Researcher: What kind of surface does the nanobody cover on this archaeal DUF424 domain-containing protein?

The target sequence is: MICARIISSDAGSILAACDKELLGKTFSEGDISLTVDENFYGNEEVDAETFKEMLKSSGIANLVGENCVSIAIELGLVTEKTVLKIEGIPHAQILNL

The starting nanobody is: EVQLVESGGGLVQPGGSLRLSCAASGFPIILMKVAWFRQAPGKEREFVAESGFDSKPKYGASVVGRFTMSRDDSKNTVYLQMNSLRAEDTAVYYCAAKQFPIGSPRRDYWGQGTLVTVSS

The two are predicted to dock like this:
């Protein structure tokens, strides 16, 4: 399951999404940490079809987790070369500026 | 590479106002938590204000009610409106930012600072 929310601003909107099982967790390698902050990602679940539509309509996205990132790769919005992994957890961003 | 450039500092009389700008490049500021800090000569760096992606700004006790932080995400810029300035507000003001969700000393970005002098 995927948690996703839209964060709106005067410059546009951001899709913040993570795999539900990661919500609230922190992962670390060396001096780098990845915190899946519930205040940023929210706790509202969406299905994969809804998530794909959100990705296509969002110019900026911040994604954490294998499910979120693999869907973005499948849609051609992210390449594996731009994915950061911490403890095997992928993080990717989409920046259509 | 995120770069932050502060501007708008200068000399102002007590009771006056200044507006500082923090222009960001290399990453959208909408994806960052941005803060203002200040450091007076011989003192430690002091928290001034902080704003995130969808939260109301937070302020240090010494400036609350006098300073207002705002954002213009289309210009990739953050502002600090400083009103009712006092001599103790004299300091170098720094803009700092961190990207979400990554925490790292190498991912905390700082500008070079802009000097504000409040003097009659």
């Amino acid at each position: 399951m995927i948690c996703a929310r839209i964060i709106s601003s005067d410059a546009g909107s951001i899709l913040a999404a993570c795999d539900k099982e990661l919500l609230g967790k922190t992962f670390s390698e060396g001096d780098i940490s990845l915190t899946v902050d519930e205040n940023f990602y929210g706790n509202e679940e969406v299905d994969a079809e809804t998530f794909k539509e959100m990705l296509k309509s969002s110019g900026i996205a911040n994604l954490v987790g294998e499910n979120c990132v693999s869907i973005a790769i499948e849609l051609g919005l992210v390449t594996e070369k731009t994915v950061l992994k911490i403890e095997g957890i992928p993080h990717a961003q989409i920046l259509n500026l | 590479e995120v770069q932050l450039v502060e501007s708008g500092g200068g000399l102002v009389q007590p009771g006056g106002s200044l507006r500082l700008s923090c222009a960001a490049s290399g990453f959208p500021i909408i994806l960052m938590k941005v803060a203002w800090f200040r450091q007076a000569p011989g003192k430690e760096r002091e928290f001034v204000a902080e704003s995130g992606f969808d939260s109301k700004p937070k302020y240090g006790a010494s400036v609350v009610g006098r300073f207002t932080m705002s954002r213009d995400d289309s210009k990739n810029t953050v502002y600090l409106q400083m009103n009712s300035l006092r001599a103790e507000d004299t300091a170098v003001y720094y803009c700092a930012a961190k990207q979400f969700p990554i925490g790292s000393p190498r991912r905390d970005y700082w500008g070079q600072g802009t000097l504000v002098t409040v003097s009659s």

Modeller: Mostly strands, rich in isoleucine and leucine, along with a short helical stretch and loops bearing aspartates. All structures and outcomes here are computed, and no experiment backs them. Numbering runs sequentially along each chain, without an antibody scheme. Every swap is in the binder, and each mutant is compared with the parent, the best design so far.

Researcher: What does p.Pro101Thr + p.Ser104Ile do in CDR3?

Modeller: Predicted affinity decreases. Neither the starting design nor this mutant has a reliable placement on the target, so contacts cannot explain it.

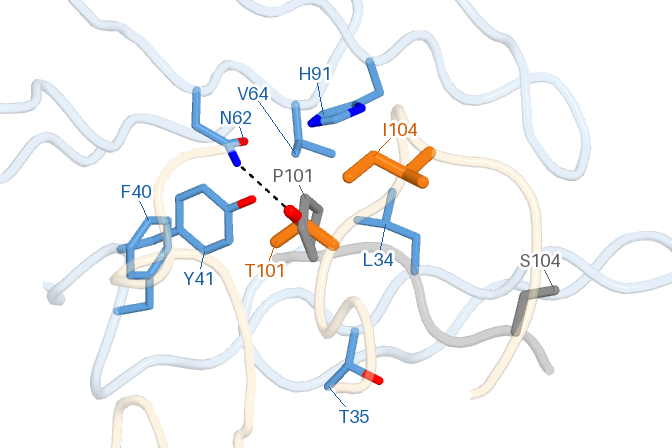
Binder swaps p.Pro101Thr + p.Ser104Ile near target Leu34, Tyr41 and His91, with old side chains gray, new ones orange and target residues blue. Dashes in these pictures mark polar contacts in a single prediction; the text follows the consensus of the predictions, so the two can differ.

Researcher: And p.Asp54Ser in CDR2 with p.Gly103Glu in CDR3?

Modeller: Predicted affinity is essentially unchanged. One loop loses a negative charge and another gains one, while the pose stays uncertain.

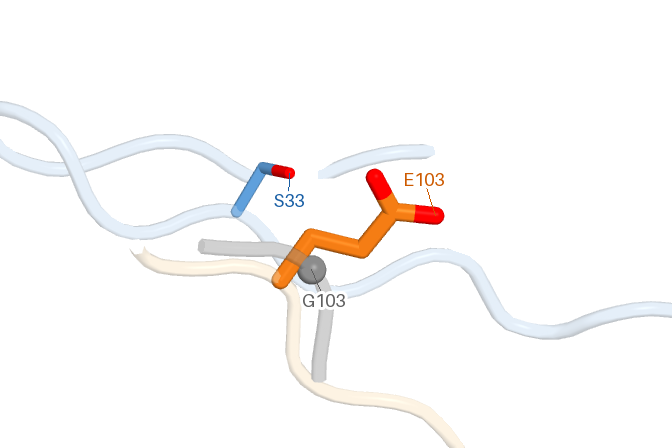
Binder swap p.Gly103Glu beside target Ser33.

Researcher: How about p.Pro101Gly + p.Ser104Phe?

Modeller: That is predicted to destabilize the complex. Glycine in place of proline could loosen CDR3, but there is no dependable pose to check, and the phenylalanine may matter too.

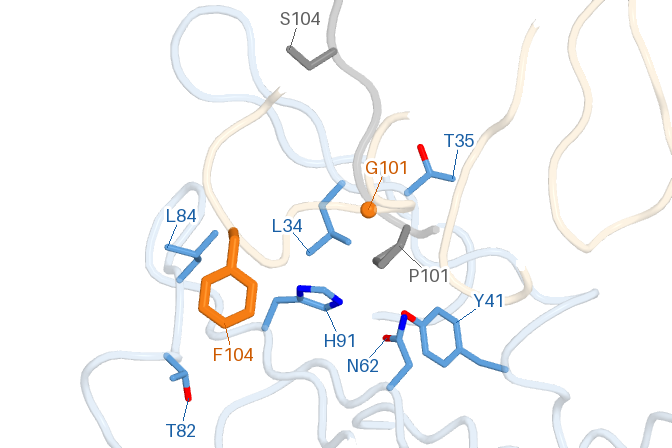
Binder swaps p.Pro101Gly + p.Ser104Phe near target Leu34, Tyr41 and Leu84.

Researcher: What about p.Pro28Arg in CDR1 plus p.Ser104Gly?

Modeller: Predicted affinity falls. Both swaps allow more backbone freedom, a possible cost, though the binder's position remains unresolved.

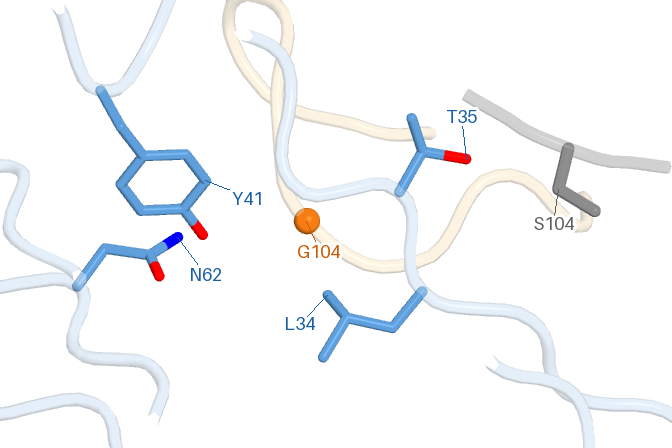
Binder swap p.Ser104Gly near target Leu34, Thr35 and Tyr41, with the old binder overlaid on the new pose.

Researcher: Take p.Gly103Ser + p.Arg106Lys, both in CDR3.

Modeller: There is no appreciable change in predicted affinity, so the parent stays. A pose does emerge, with the binder's Ser103 hydrogen bonding backbone to backbone with the target's strand residue Ser33. The new Lys106 finds no consistent partner.

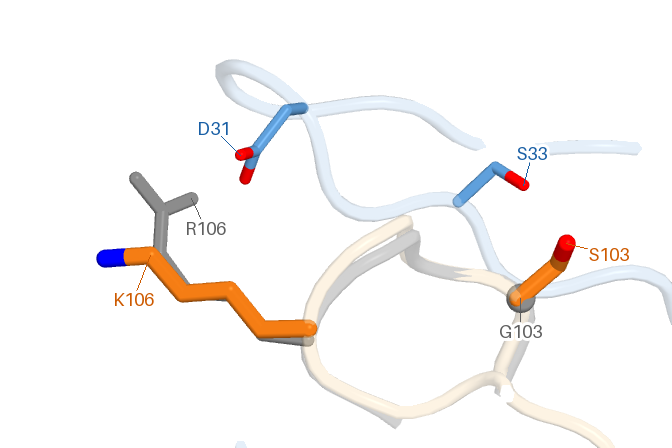
Binder swaps p.Gly103Ser + p.Arg106Lys beside target Asp31 and Ser33.

Researcher: What happens with p.Pro101Asp + p.Pro105Leu?

Modeller: The pair is predicted to destabilize the complex. CDR3 gives up both prolines, which may help shape it, but no trustworthy contacts show the cause.

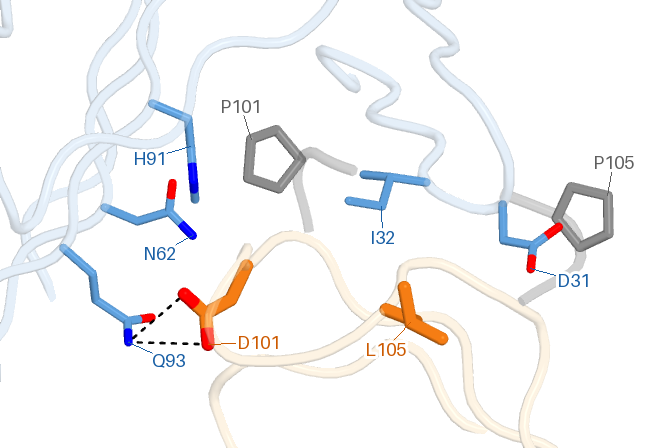
Binder swaps p.Pro101Asp + p.Pro105Leu near target Asp31, Ile32 and His91, with the old binder overlaid on the new pose.

Researcher: And p.Ile30Asn in CDR1 with p.Pro105Ile?

Modeller: Predicted affinity decreases. CDR1 trades a hydrophobic side chain for a polar one and CDR3 loses a proline. With the pose undetermined, either could be responsible.

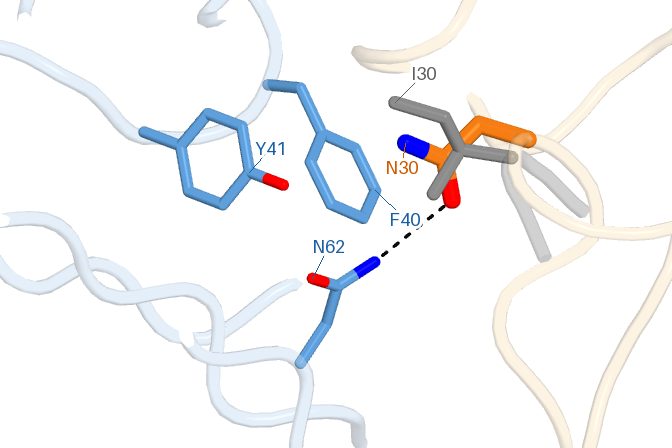
Binder swap p.Ile30Asn near target Phe40, Tyr41 and Asn62, with the old binder overlaid on the new pose.

Researcher: How does p.Ile30Glu + p.Asp54Ser fare?

Modeller: It is predicted to destabilize the complex, again without a settled pose. Since p.Asp54Ser appeared in a neutral pair earlier, I suspect that position 30 prefers a nonpolar residue.

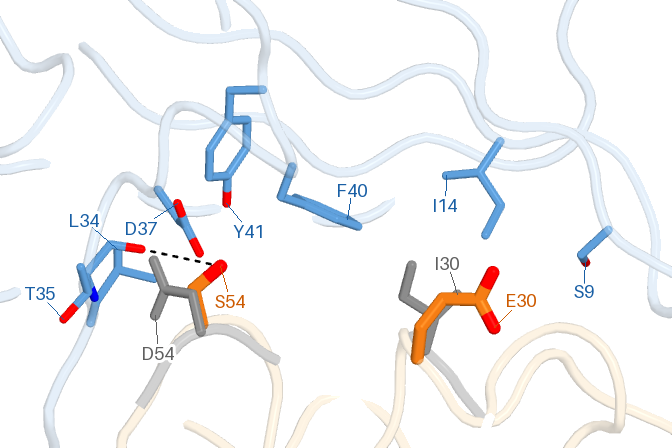
Binder swaps p.Ile30Glu + p.Asp54Ser near target Ile14, Asp37 and Phe40, with the old binder overlaid on the new pose.

Researcher: What about p.Leu31Phe in CDR1 with p.Gly103Thr?

Modeller: Predicted affinity increases, and this mutant becomes the parent. The binder now has a defined placement. Its Phe31 lies against the target's Ile60, Gln93 and Leu95, a largely hydrophobic strand patch suited to an aromatic ring. Its Thr103 forms the backbone hydrogen bond with the target's Ser33, and threonine's liking for extended backbones may help. The credit cannot be divided between the swaps.

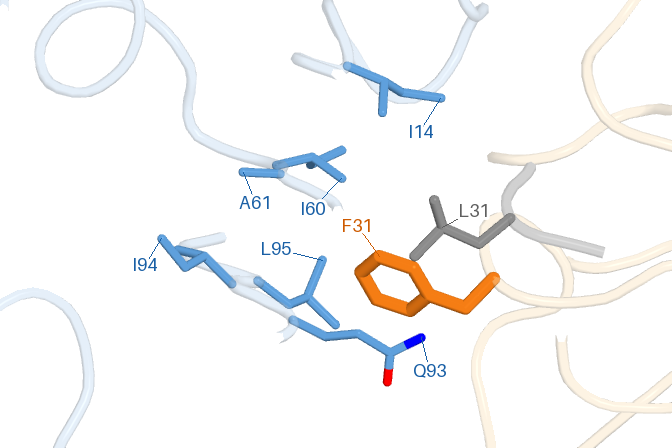
Binder swap p.Leu31Phe among target Ile60, Gln93 and Leu95.

Researcher: From that parent, what does p.Phe27Leu + p.Thr103Met do?

Modeller: Predicted affinity drops sharply, and the pose becomes unreliable. In the parent, CDR1's Phe27 only grazes the target's Gln93, while Thr103 pairs with its Ser33. A long methionine might disturb that pairing, though the lost ring could also count.

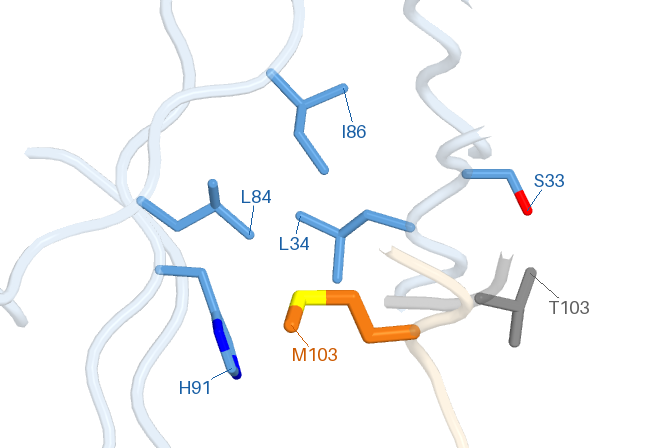
Binder swap p.Thr103Met near target Ser33, Leu34 and Leu84.

Researcher: And p.Phe31Tyr + p.Thr103Tyr?

Modeller: This is predicted to destabilize the complex severely, leaving no clear pose. Position 31 adds a hydroxyl where the ring met the target's Ile60 and Leu95, and position 103 becomes bulky beside its Ser33. Either could be a poor fit.

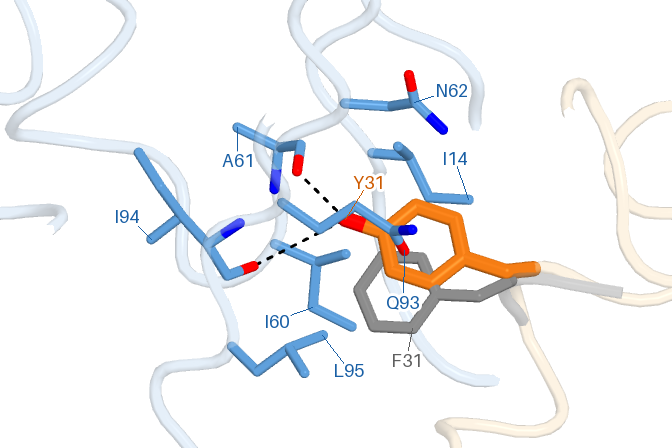
Binder swap p.Phe31Tyr near target Ile60, Gln93 and Leu95.

Researcher: What comes of p.Phe31Gly + p.Asp54Glu?

Modeller: The pair is predicted to stabilize the complex, and both swaps carry forward. The pose shifts. Position 31 gives up its hydrophobic patch and merely brushes the target's Ile14 and Phe40, while Glu54 just reaches its Asn39, where the aspartate had no steady partner.

The binder's Phe27 now meets the target's Ile60, and Pro28 moves from target Leu95 to Ala11 and Gly12. The binder's Asp73 loses a backbone hydrogen bond to target Asp10, but its Asp72 escapes that same residue's like charge. The benefit plausibly comes from this reseating as a whole.

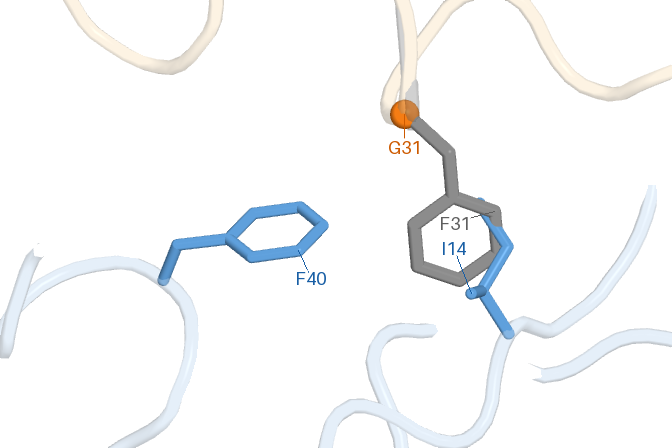
Binder swap p.Phe31Gly near target Ile14 and Phe40, with the old binder overlaid on the new pose.

Researcher: How about p.Ile30Val + p.Phe100Tyr, in CDR1 and CDR3?

Modeller: Predicted affinity increases greatly, making this the new parent. Val30 keeps the isoleucine's contact with target Ile7 and adds Ser9. Tyr100, like the phenylalanine, rests against target Asp37 and Phe40 and has a backbone hydrogen bond with Asn62.

More changes elsewhere. The binder's Phe53 gains contact with target Arg5, Glu54 gains a backbone hydrogen bond to target Asn39, and Pro101 pairs its backbone with that of target Thr35, although Gln99 loses packing against target Gln93. These conservative swaps seem to let the loops settle more closely, but neither is isolated.

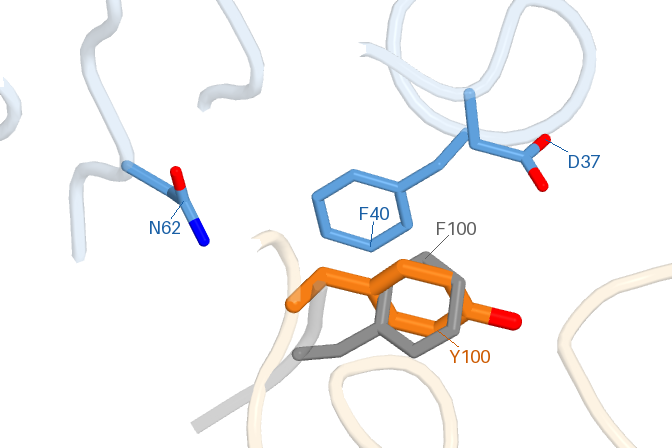
Binder swap p.Phe100Tyr beside target Asp37, Phe40 and Asn62.

Researcher: What does p.Gln99His + p.Thr103Ser do in CDR3?

Modeller: Predicted affinity holds about level, and the parent is kept. His99 makes only glancing contact with target Gln93, replacing a hydrogen bond, while Ser103 preserves the backbone bond to Ser33. Salt bridges appear from binder Lys33 to target Asp37 and from binder Glu54 to target Arg5. They may offset lost packing by Phe27 against target Gln93 and by Phe53 against target Arg5 and Asn39.

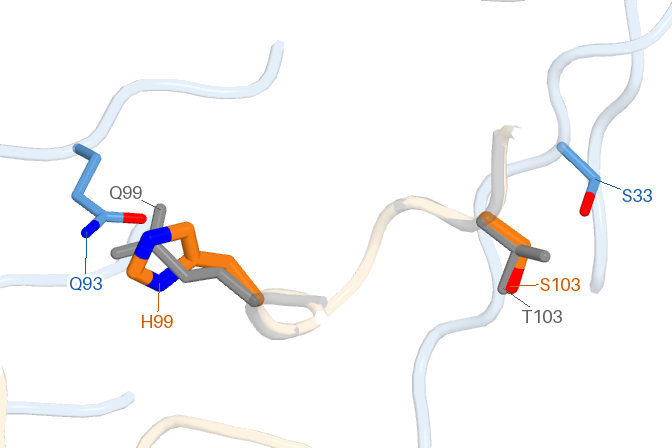
Binder swaps p.Gln99His + p.Thr103Ser beside target Gln93 and Ser33.

Researcher: And p.Gly31Phe + p.Pro101Thr?

Modeller: A steep decrease in affinity is predicted, with no dependable pose. The parent's Pro101 nestles among target Leu34, Tyr41, Val64 and His91 and pairs with Thr35, so a more polar, less rigid residue may fit badly. The ring at 31 may also lack room where glycine lightly met target Ile14 and Phe40.

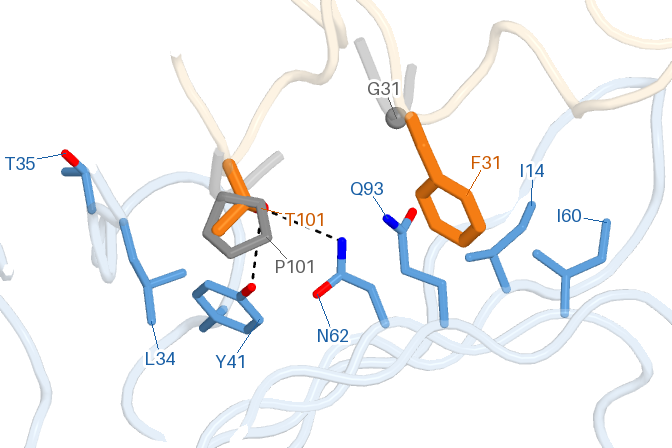
Binder swaps p.Gly31Phe + p.Pro101Thr near target Ile14, Leu34 and Tyr41.

Researcher: What about p.Gly31Phe + p.Ile102Leu?

Modeller: That is predicted to destabilize the complex strongly. Phe31 contacts target Ile7, Gly12, Ser13 and Ile14, but apparently displaces its neighbours: Val30 loses target Ile7 and Ser9, and Phe27 loses Ile14. In CDR3, Leu102 keeps the isoleucine's contacts with target Leu34 and Leu84 but misses His91. New packing by Gln99 against target Gln93 and by Pro101 against Thr35 does not compensate.

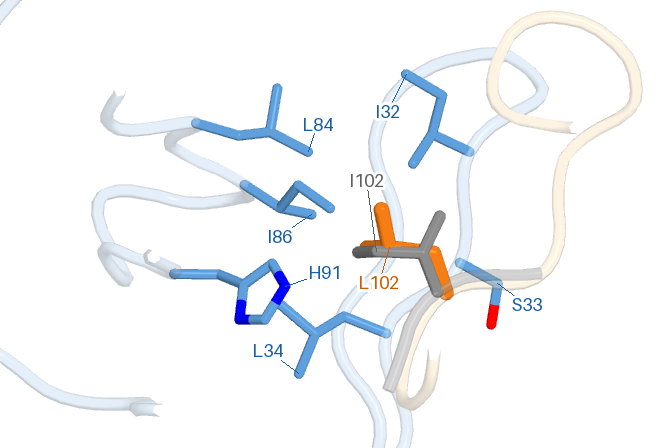
Binder swap p.Ile102Leu near target Leu34, Leu84 and His91.

Researcher: How does p.Gly31Phe + p.Gln99His turn out?

Modeller: Predicted affinity is much lower. Phe31 leans on target Ile14, while Phe27 loses that residue and Gln93, and Pro28 loses target Gly12. His99 has no stable contact in place of the hydrogen bond to Gln93. Since histidine was tolerated in another pair, Phe31 is the likelier cause. It belonged to an earlier improvement, but seems to crowd CDR1 in the shifted pose.

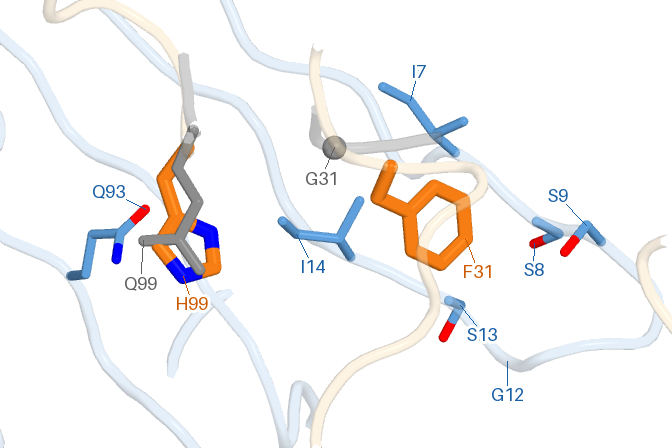
Binder swaps p.Gly31Phe + p.Gln99His near target Gly12, Ile14 and Gln93.

Researcher: And p.Tyr100Phe + p.Thr103Ser?

Modeller: These are predicted to destabilize the complex markedly. Phe100 retains target Phe40 and the backbone bond to Asn62 but loses Asp37. The binder's Glu54 loses its bond to target Asn39, and Pro101 slips from target Val64. Ser103 still pairs with Ser33 and was tolerated before, so suspicion falls on the missing tyrosine hydroxyl, though no hydrogen bond from it is apparent.

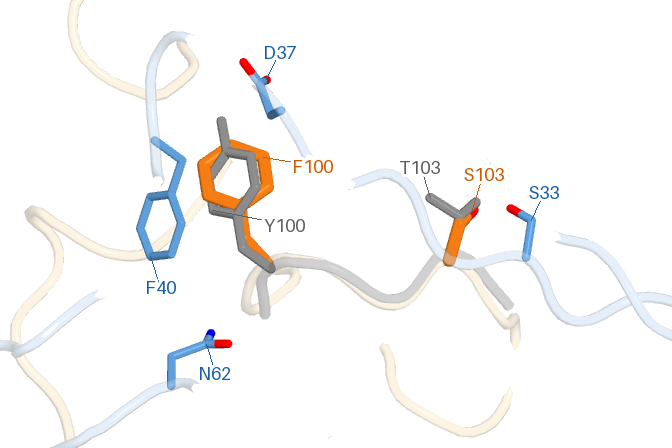
Binder swaps p.Tyr100Phe + p.Thr103Ser near target Ser33, Asp37 and Phe40.

Researcher: What does p.Pro101Asp + p.Pro105Leu do on this parent?

Modeller: Predicted affinity plunges, and the binder's placement becomes uncertain. Aspartate would bring a charge to the largely hydrophobic site around target Leu34, Tyr41 and Val64. Pro105, which lay against target Asp31, is gone too, so both packing and loop rigidity may suffer.

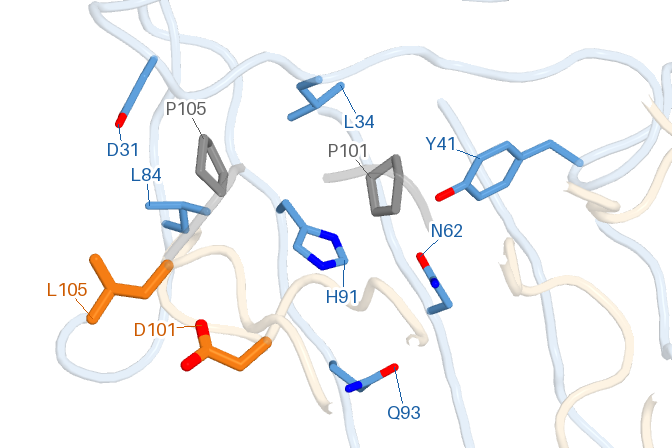
Binder swaps p.Pro101Asp + p.Pro105Leu near target Asp31, Leu34 and Tyr41, with the mutant overlaid on the parent's pose.

Researcher: Which design is best overall?

Modeller: The one carrying p.Ile30Val + p.Leu31Gly + p.Asp54Glu + p.Phe100Tyr + p.Gly103Thr. Its predicted affinity is far above the start's, with moderate confidence in the modelled interface.

Its sequence is: EVQLVESGGGLVQPGGSLRLSCAASGFPIVGMKVAWFRQAPGKEREFVAESGFESKPKYGASVVGRFTMSRDDSKNTVYLQMNSLRAEDTAVYYCAAKQYPITSPRRDYWGQGTLVTVSS

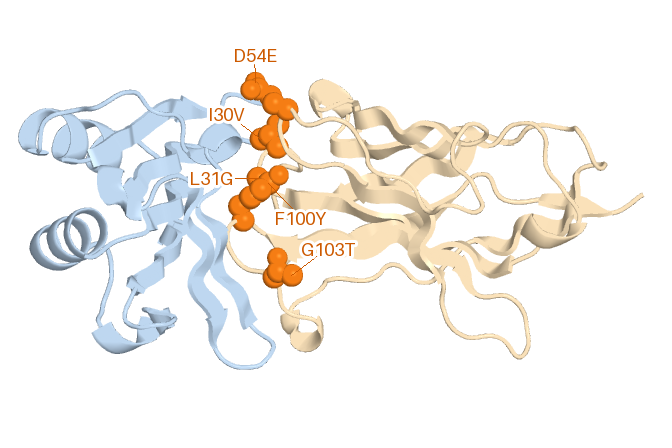
The whole final complex, with the target pale blue, the binder pale orange and side chains that differ from the start as orange spheres.

Researcher: So what does this target want from a binder?

Modeller: The predictions favor a CDR3 that pairs its backbone with the target's Ser33 and Thr35 while covering the nearby hydrophobic residues. That means tyrosine at binder position 100 against target Asp37 and Phe40, proline at 101 against Leu34, Tyr41 and Val64, isoleucine at 102 against Leu84 and His91, and a small threonine or serine at 103. The binder's Pro105 and Arg106 meet target Asp31, the arginine through a salt bridge.

In CDR1, they favor Phe27 and Pro28 over the target's Ile14 and Ile60, a compact hydrophobic residue at 30 against Ile7, and glycine at 31 to leave room. In CDR2, Phe53 covers target Arg5, Ile7 and Phe40, with Glu54 beside Asn39.

They argue against polar residues at 30, bulk at 31 in this pose, long or large side chains at 103 once it pairs with the strand, and replacing the CDR3 prolines. Because the swaps all come in pairs, each of these preferences remains an inference.